# Fitting a nanobody to an acyl carrier protein

An isoleucine projects from a helix in the middle of this binding site, offering a greasy knob for a binder's loops to close around. It belongs to the target, an acyl carrier protein from Bacillota, and the binder was a nanobody (VHH). All structures and binding outcomes here were predicted by computation, and none was measured in an assay.

Target sequence: MRNKILQILKENVFELLNKDIDENTKLISTGYLESFDVINLITLFEKEFNIDIKLEEIELSSFETVIAMEELIKYYVK

Starting nanobody: QVQLVESGGGLVQAGGSLRLSCGASGTVSRIAFLGWYRQASGKQRELVASILLPDFTEYADSVKGRFTISRDNAKNTVYLQMNSLKPEDTAVYYCKAQVIRRREIYDYWGQGTQVTVSS

Predicted complex (target, then binder):
Amino acid sequence: MRNKILQILKENVFELLNKDIDENTKLISTGYLESFDVINLITLFEKEFNIDIKLEEIELSSFETVIAMEELIKYYVK
Amino acid sequence: QVQLVESGGGLVQAGGSLRLSCGASGTVSRIAFLGWYRQASGKQRELVASILLPDFTEYADSVKGRFTISRDNAKNTVYLQMNSLKPEDTAVYYCKAQVIRRREIYDYWGQGTQVTVSS
């Protein structure tokens, strides 16, 4: 799961194209992810993992790191 | 389709307050972003305040400490509390929503509400 999340980030977030990131890299507080990126990632995660994320239940901190994103996705994967 | 309807605009003296509302109606899927933009005569439309997801807020520097954005998730409504209004806040205020539907992102705009701040 983590490697797929890292792949999606590197392929779809322009700011990360030439950055070496890992599962602990801060992505929100650093400014690497902007509002558009977060919205786009939600659609990509829903598509990749075949899930339906309830937007009213998630916080921006769920996108701070790959670990946080994995925790979010695992909550919806059955 | 989603329709956005702004309300709460009007004429107010400098130093006064207004509360704008933007209600979303129609076939609403999931709203990921709600924002207030404004456009003064002869200027470009600019972002004033936004909410990403349920609770991440951002503000233009010109309104920080004076304006507060909030939302009521049950009603799909966003509010803009505008305090300590200045004549330079005079503009048409627009509501914007970005909605995720069928794994696509759709933008919707309201028709706008006039805010006029007299000196």
């Amino acid at each position: 799961m983590r490697n797929k999340i890292l792949q999606i980030l590197k392929e779809n977030v322009f700011e990360l194209l030439n950055k070496d990131i890992d599962e602990n890299t801060k992505l929100i507080s650093t400014g690497y992810l902007e509002s558009f990126d977060v919205i786009n990632l939600i659609t990509l995660f829903e598509k990749e993992f075949n899930i339906d994320i309830k937007l009213e239940e998630i916080e921006l901190s769920s996108f701070e790191t790959v670990i946080a994103m994995e925790e979010l996705i695992k909550y919806y994967v059955k | 389709q989603v329709q956005l309807v702004e309300s709460g605009g009007g004429l107010v003296q400098a130093g006064g307050s207004l509360r704008l509302s933007c209600g979303a109606s129609g076939t609403v899927s999931r709203i990921a972003f709600l924002g207030w933009y404004r456009q003064a005569s002869g200027k470009q439309r600019e972002l004033v305040a936004s909410i990403l997801l349920p609770d991440f807020t951002e503000y233009a520097d010109s309104v920080k400490g004076r304006f507060t954005i909030s939302r009521d998730n049950a009603k799909n409504t966003v509010y803009l509390q505008m305090n300590s209004l200045k004549p330079e806040d005079t503009a048409v205020y627009y509501c914007k929503a970005q909605v995720i539907r069928r794994r696509e992102i759709y933008d919707y705009w309201g028709q706008g509400t006039q805010v006029t701040v007299s000196s």

Residues are numbered sequentially along each chain, without an antibody numbering scheme.

That isoleucine is target I39. At the start it was surrounded by binder A32 and F33 from CDR1, L52 from CDR2, and Q98, I100 and I105 from CDR3. Elsewhere, CDR2 lay against target I58 and L60, while binder R30 formed a salt bridge with target E46. Each step made one or two swaps in the working design, the best nanobody so far, and was compared with it. Swaps were carried forward only if predicted binding improved.

## 1. Position 103

Following R103->Y, the nanobody was predicted to bind more tightly. In CDR3, the arginine had rested on target E46 and K47 and hydrogen-bonded to target N50. Tyrosine gave up that bond but kept the packing. Its ring may suit the hydrocarbon stems of those charged residues, without placing a positive charge beside the lysine. Y103 entered the working design.

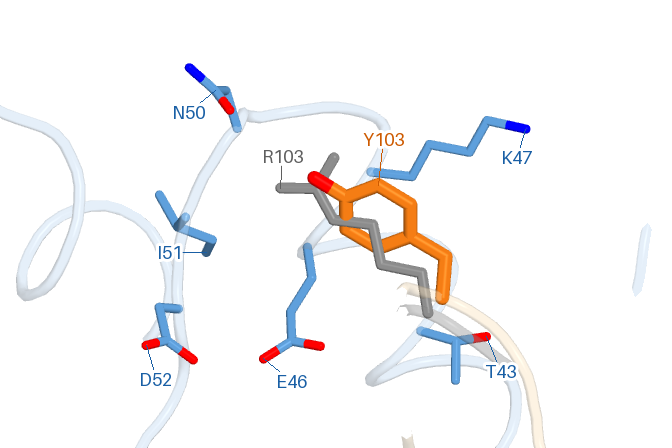
R103->Y near target E46, K47 and N50, with the old side chain gray, the new one orange and target residues blue. The close-ups each come from a single predicted structure, whose polar contacts are dashed; the description keeps to bonds found in a majority of the models.

## 2. Positions 53 and 103

With L53->H + Y103->T, the modelled complex was far less stable. Binder L53, in CDR2, had packed against target I58, and Y103 against target E46 and K47. The variant had no reliable pose from which to read contacts. A more polar residue on a hydrophobic patch and the loss of the ring could each have hurt.

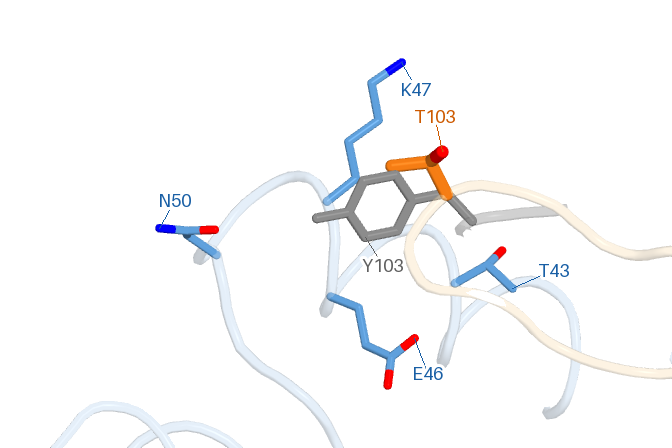
Y103->T beside target T43, E46, K47 and N50.

## 3. Position 52

Predicted binding after L52->M was far worse than the working design's. This CDR2 leucine had sat against target S35, V38 and I39, and with methionine the nanobody could not be placed confidently. Both side chains are hydrophobic, so greasiness alone was apparently insufficient. Leucine's compact, branched shape may matter here.

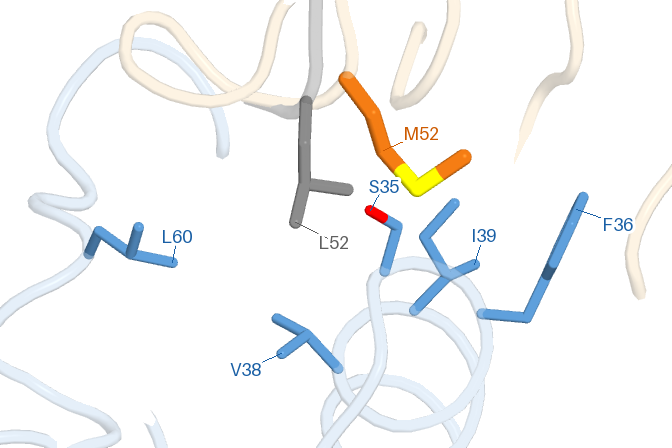
L52->M among target S35, V38, I39 and L60.

## 4. Position 53

As a result of L53->F, predicted affinity decreased. Binder L53 had touched target I58, and phenylalanine added target V38 and I42. Wider contact need not mean a better fit: the rigid ring may have sat awkwardly in this hydrophobic patch, though the contacts did not establish that.

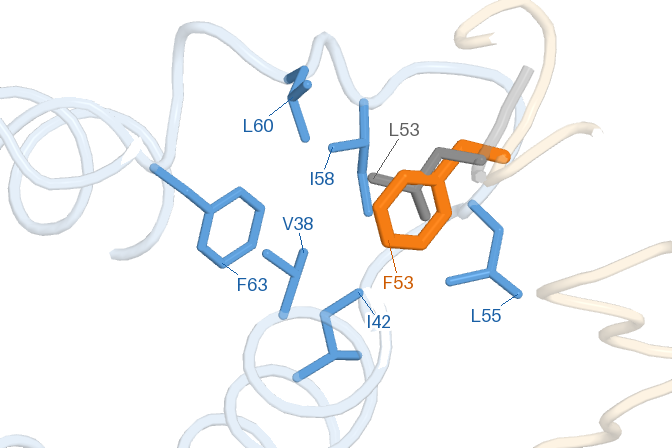
L53->F near target V38, I42 and I58.

## 5. Positions 54 and 55

This step made P54->R + D55->S, and predicted affinity improved. In CDR2, proline had packed on target I58, whereas arginine only grazed target E56 and I58. Neither residue at binder position 55 made a lasting contact. Adding a positive charge and removing a negative one plausibly suited the acidic target loop and its surroundings (E56, E57, E59), but neither swap was tested alone. Both were carried forward.

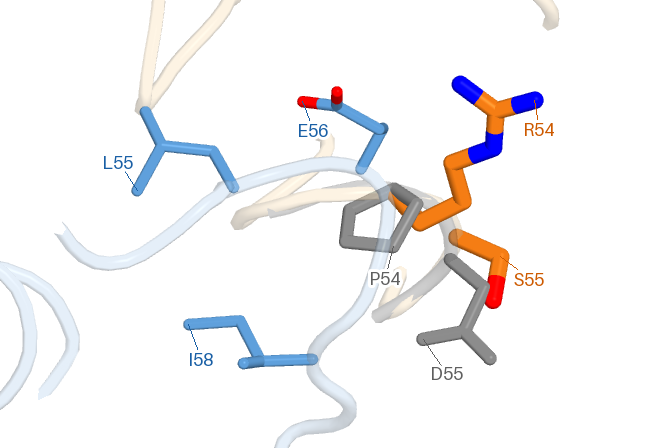
P54->R + D55->S near target L55, E56 and I58.

## 6. Position 30

R30->F gave a looser predicted binder than the working design. The CDR1 arginine had paired with target E46, hydrogen-bonded to the backbone of target I53 and leaned on target L55. Phenylalanine can make neither polar interaction, and it merely brushed L55. Binder A32 and Q98 also lost target I39, and binder I100 lost target L55, suggesting that the arginine helped seat other residues.

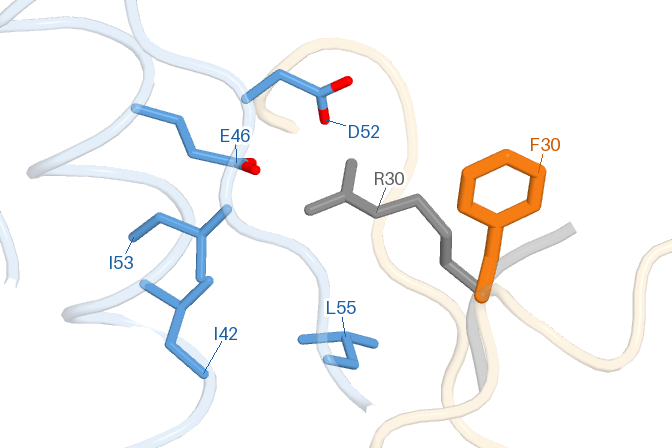
R30->F near target E46, I53 and L55.

## 7. Positions 30 and 52

Following R30->L + L52->K, the nanobody was expected to bind far less tightly. No dependable pose emerged. Leucine could not replace binder R30's bonds to target E46 and I53, while lysine brought a charge to the position facing target V38 and I39. Either change could have been costly.

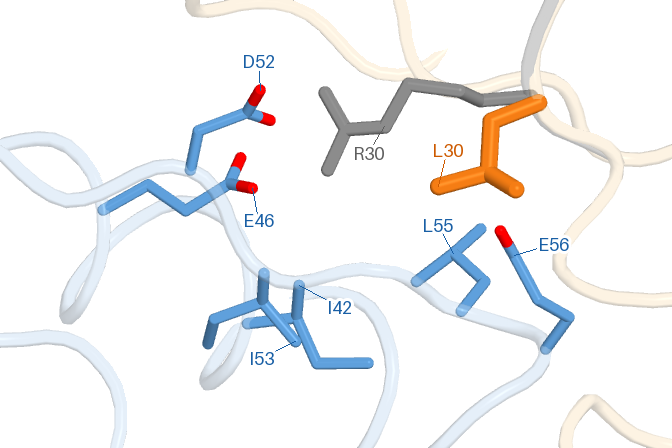
R30->L, overlaid on the earlier design's pose, near target E46, I53 and L55.

## 8. Positions 52 and 104

With L52->F + E104->V, the predicted complex was less stable. Phenylalanine kept target S35, V38 and I39 and reached target L60, while in CDR3 valine lost the glutamate's faint touch on target T43. Binder R54 gained a salt bridge to target E59 and a backbone hydrogen bond with target I58, but binder F33 and Q98 left target I39. The ring may have shifted the nanobody off that central residue, although the swaps were not separated.

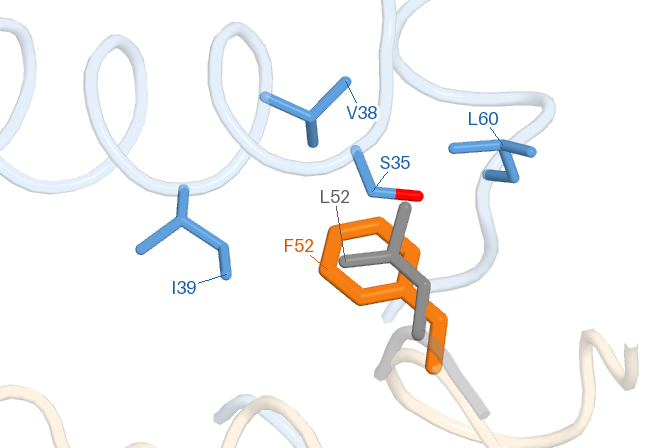
L52->F among target S35, V38, I39 and L60.

## 9. Positions 53 and 105

Computed binding after L53->I + I105->R was far worse. Binder position 53 still met target I58. In CDR3, I105 had covered target F36, I39, N40 and T43, whereas arginine kept only the I39 packing and hydrogen-bonded to N40. Binder I100 also lost target L55. That bond, and another from binder R54 to the target E56 backbone, probably could not repay the lost packing, though I53 in the binder may share the blame.

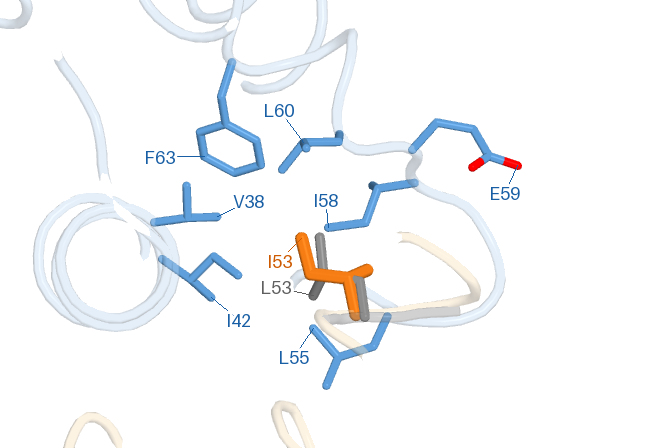
L53->I near target V38, I42, I58 and F63.

## 10. Position 101

After R101->P, predicted affinity held about steady. Neither residue at this CDR3 position stayed in contact with the target, which may explain the tolerance. Binder R54 gained a hydrogen bond to the target E56 backbone, while binder I100 lost target I39 and binder I105 lost target T43. The working design kept R101.

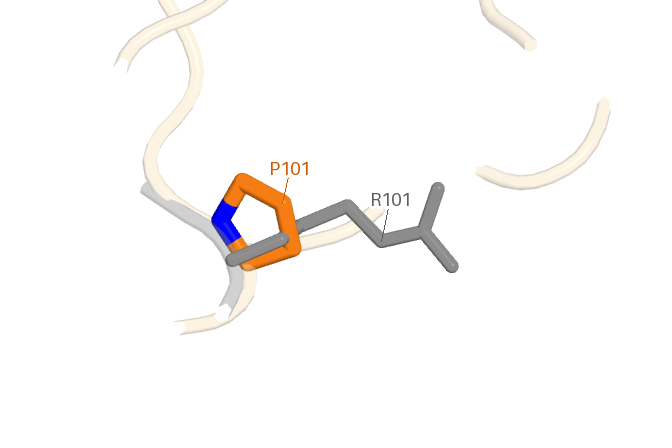
R101->P, with no target residue close enough to be drawn.

## 11. Position 33

The swap here was F33->Q, and predicted affinity was roughly maintained. The CDR1 phenylalanine had touched target S35 and I39, and glutamine retained I39, so a ring seemed unnecessary. Binder R54 again bonded to the target E56 backbone, while Q98, I100 and I105 each lost some packing. F33 stayed in the working design.

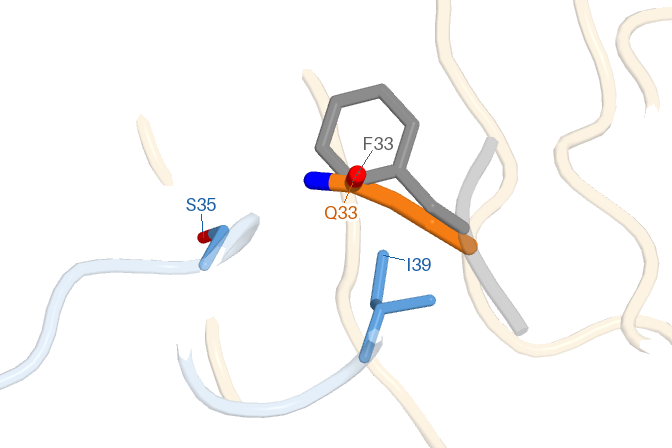
F33->Q beside target S35 and I39.

## 12. Positions 30 and 56

R30->I + F56->V produced a far looser predicted binder. Its pose was too uncertain to interpret. Isoleucine could not supply binder R30's bonds to target E46 and I53, and valine was much shorter than the CDR2 ring that had lain on target L60. Their separate costs remained unknown.

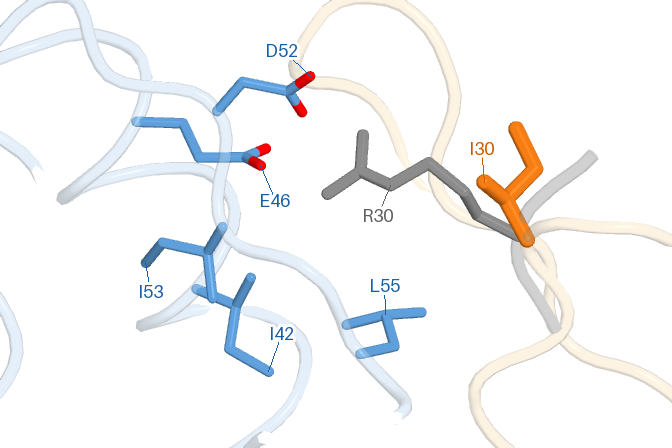
R30->I near target E46, I53 and L55.

## 13. Positions 56 and 102

Following F56->Y + R102->S, the nanobody was predicted to bind more tightly. Tyrosine preserved the ring's packing on target L60, and CDR3 position 102 made no steady contact before or after. Binder R54 now packed and formed a salt bridge with target E59, which also hydrogen-bonded to binder S55. These links may explain the gain, but neither swap could be credited alone. Both joined the working design.

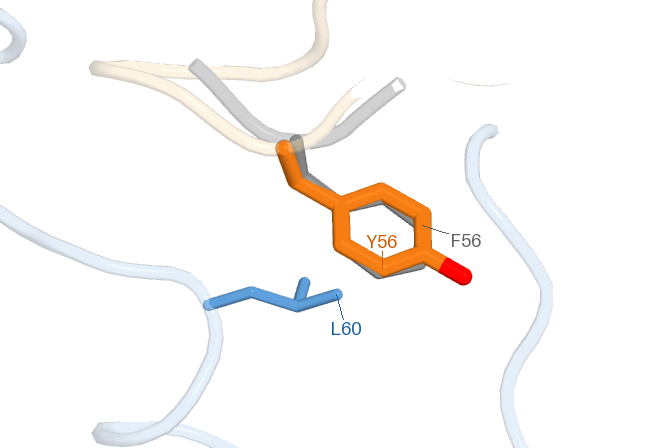
F56->Y beside target L60.

## 14. Positions 33 and 100

With F33->L + I100->F, the computed complex was far less stable. Binder position 33 still touched target I39. In CDR3, I100 had contacted target I39, I42, T43 and L55, and phenylalanine lost T43. Binder A32 and Q98 came off target I39, and binder L52 off target L60. Since position 33 had tolerated glutamine, crowding by the new ring was the likelier, though unproven, cause.

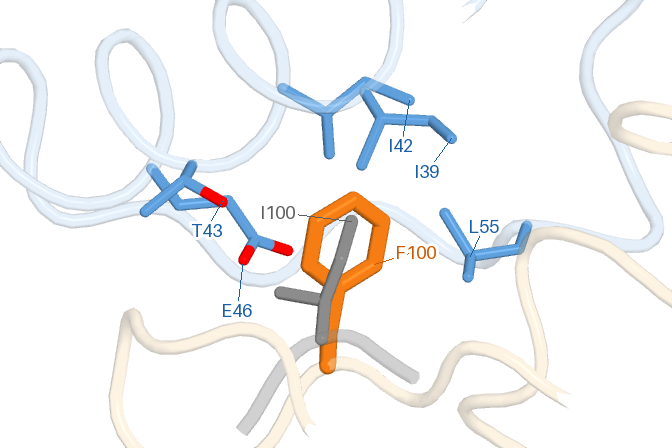
I100->F among target I39, I42, T43 and L55.

## 15. Positions 52 and 105

Predicted binding after L52->T + I105->S was far below the working design's. No trustworthy pose was found. Binder L52 had spanned target S35, V38, I39 and L60, and binder I105 had covered target F36, I39, N40 and T43. Smaller, polar side chains presumably left both flanks of I39 poorly covered.

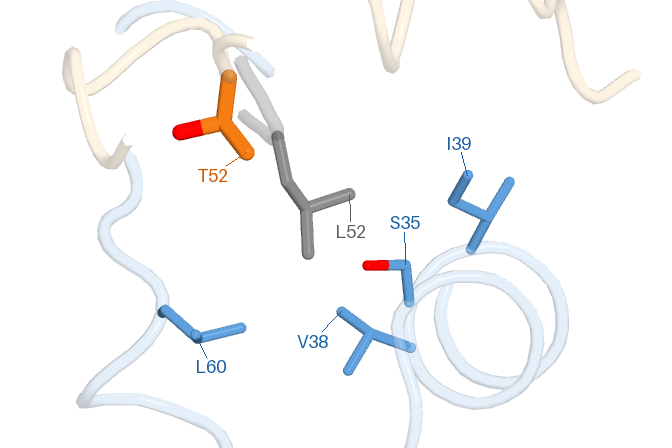
L52->T, overlaid on the earlier design's pose, near target S35, V38, I39 and L60.

## 16. Positions 32 and 33

As a result of A32->M + F33->Y, predicted affinity fell. Tyrosine stayed on target I39, but methionine touched target L55 instead of the alanine's partner, I39. Binder L53 traded target I42 for E59, and binder R54 gained target L55 as I100 lost it. This reshuffling suggested limited room at CDR1 position 32, although the tyrosine may have contributed.

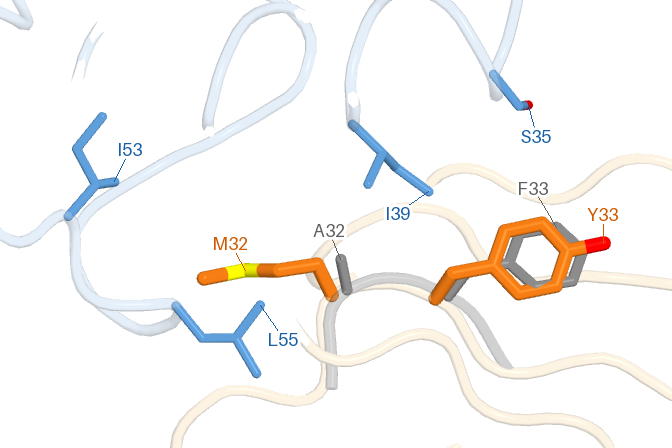
A32->M + F33->Y near target S35, I39 and L55.

## 17. Positions 32 and 58

This step paired A32->W + E58->R, and predicted affinity worsened greatly. The nanobody had no convincing placement. Binder A32 had nestled against target I39, while binder E58, in CDR2, had only skimmed target S35. Tryptophan's bulk was a plausible culprit, but the charge reversal could not be excluded.

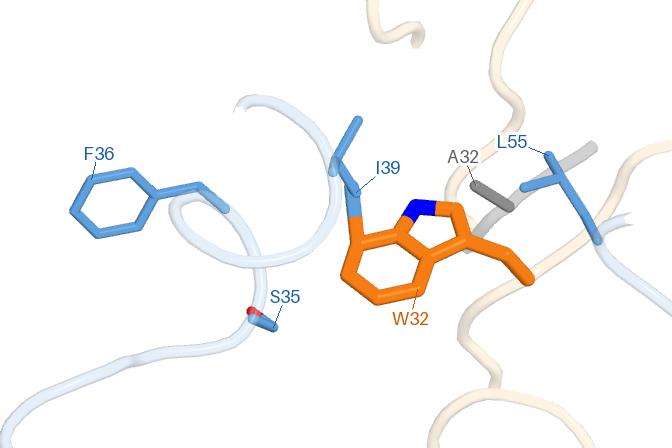
A32->W near target S35, F36, I39 and L55.

## 18. Position 104

E104->Q gave a predicted binder about as tight as the working design. Both side chains only grazed target T43, so the charge at this CDR3 position appeared to matter little. E104 was retained.

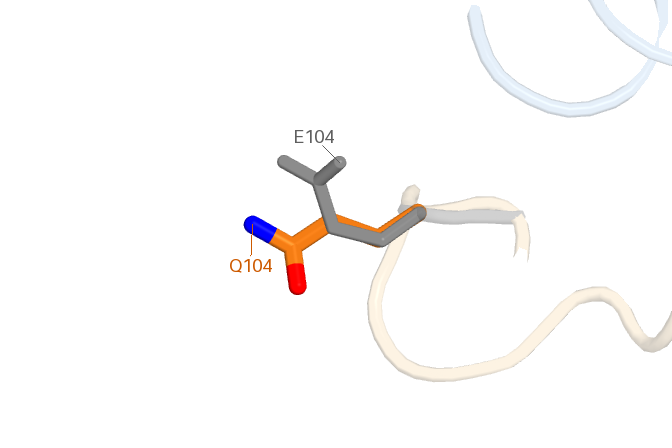
E104->Q, with no target residue close enough to be drawn.

## 19. Positions 29 and 54

Following S29->I + R54->N, the nanobody was expected to bind far less tightly. Its position on the target could not be settled. Binder S29, in CDR1, had lightly touched target L55 and E56, and binder R54 had paired with target E59. Neutral asparagine cannot form that salt bridge, and isoleucine may have crowded the edge of the site.

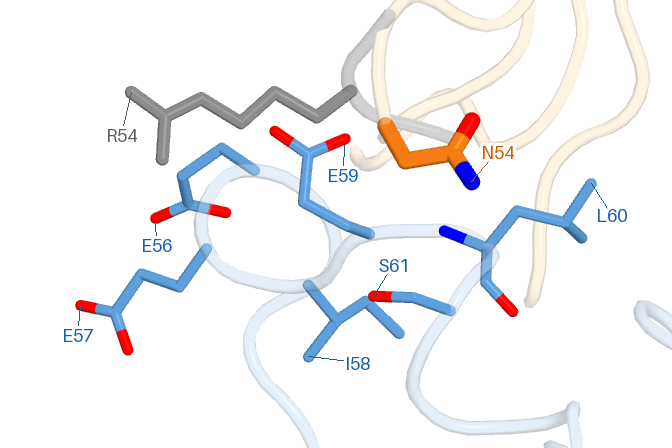
R54->N, overlaid on the earlier design's pose, near target E56, I58 and E59.

## The resulting nanobody

The best design came from step 13 and carried P54->R + D55->S + F56->Y + R102->S + R103->Y. It was predicted to bind far better than the start, with moderate confidence in the modelled interface.

Final nanobody: QVQLVESGGGLVQAGGSLRLSCGASGTVSRIAFLGWYRQASGKQRELVASILLRSYTEYADSVKGRFTISRDNAKNTVYLQMNSLKPEDTAVYYCKAQVIRSYEIYDYWGQGTQVTVSS

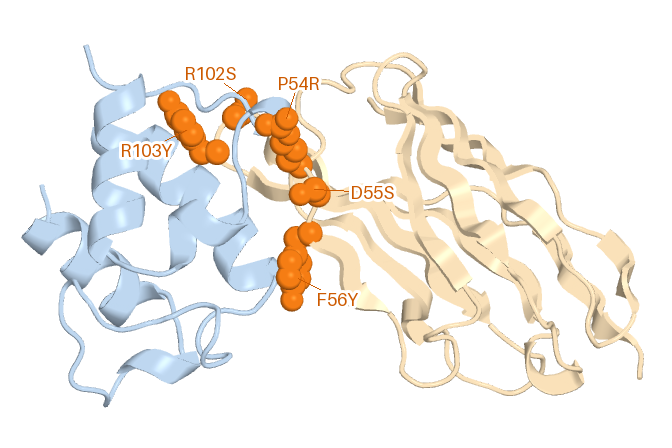
The whole final complex, with the target pale blue, the binder pale orange and side chains that differ from the start as orange spheres.

## What this target wants

The predictions favor a close, largely aliphatic fit around target I39: leucine at binder position 52, isoleucines at 100 and 105, and a small residue at 32. Binder L53 extends this core onto target I42, I58 and F63. The evidence at 32, 100 and 105 came only from paired swaps and is less certain.

Around the core, they favor positive charges facing the target's acids. Binder R30 reaches target E46, D52 and the I53 backbone, while binder R54, supported by S55, engages target E59. Tyrosines suit binder position 56, on target L60, and position 103, on target E46 and K47. Positions 33, 101 and 104 each tolerated a swap without gain.

The predictions argue against hydrophobic replacements for binder R30, against larger, charged or small polar residues at core positions 32, 52, 53, 100 and 105, and even against methionine at 52. Extra contacts are no guarantee of better predicted binding, especially when the packing around target I39 loosens.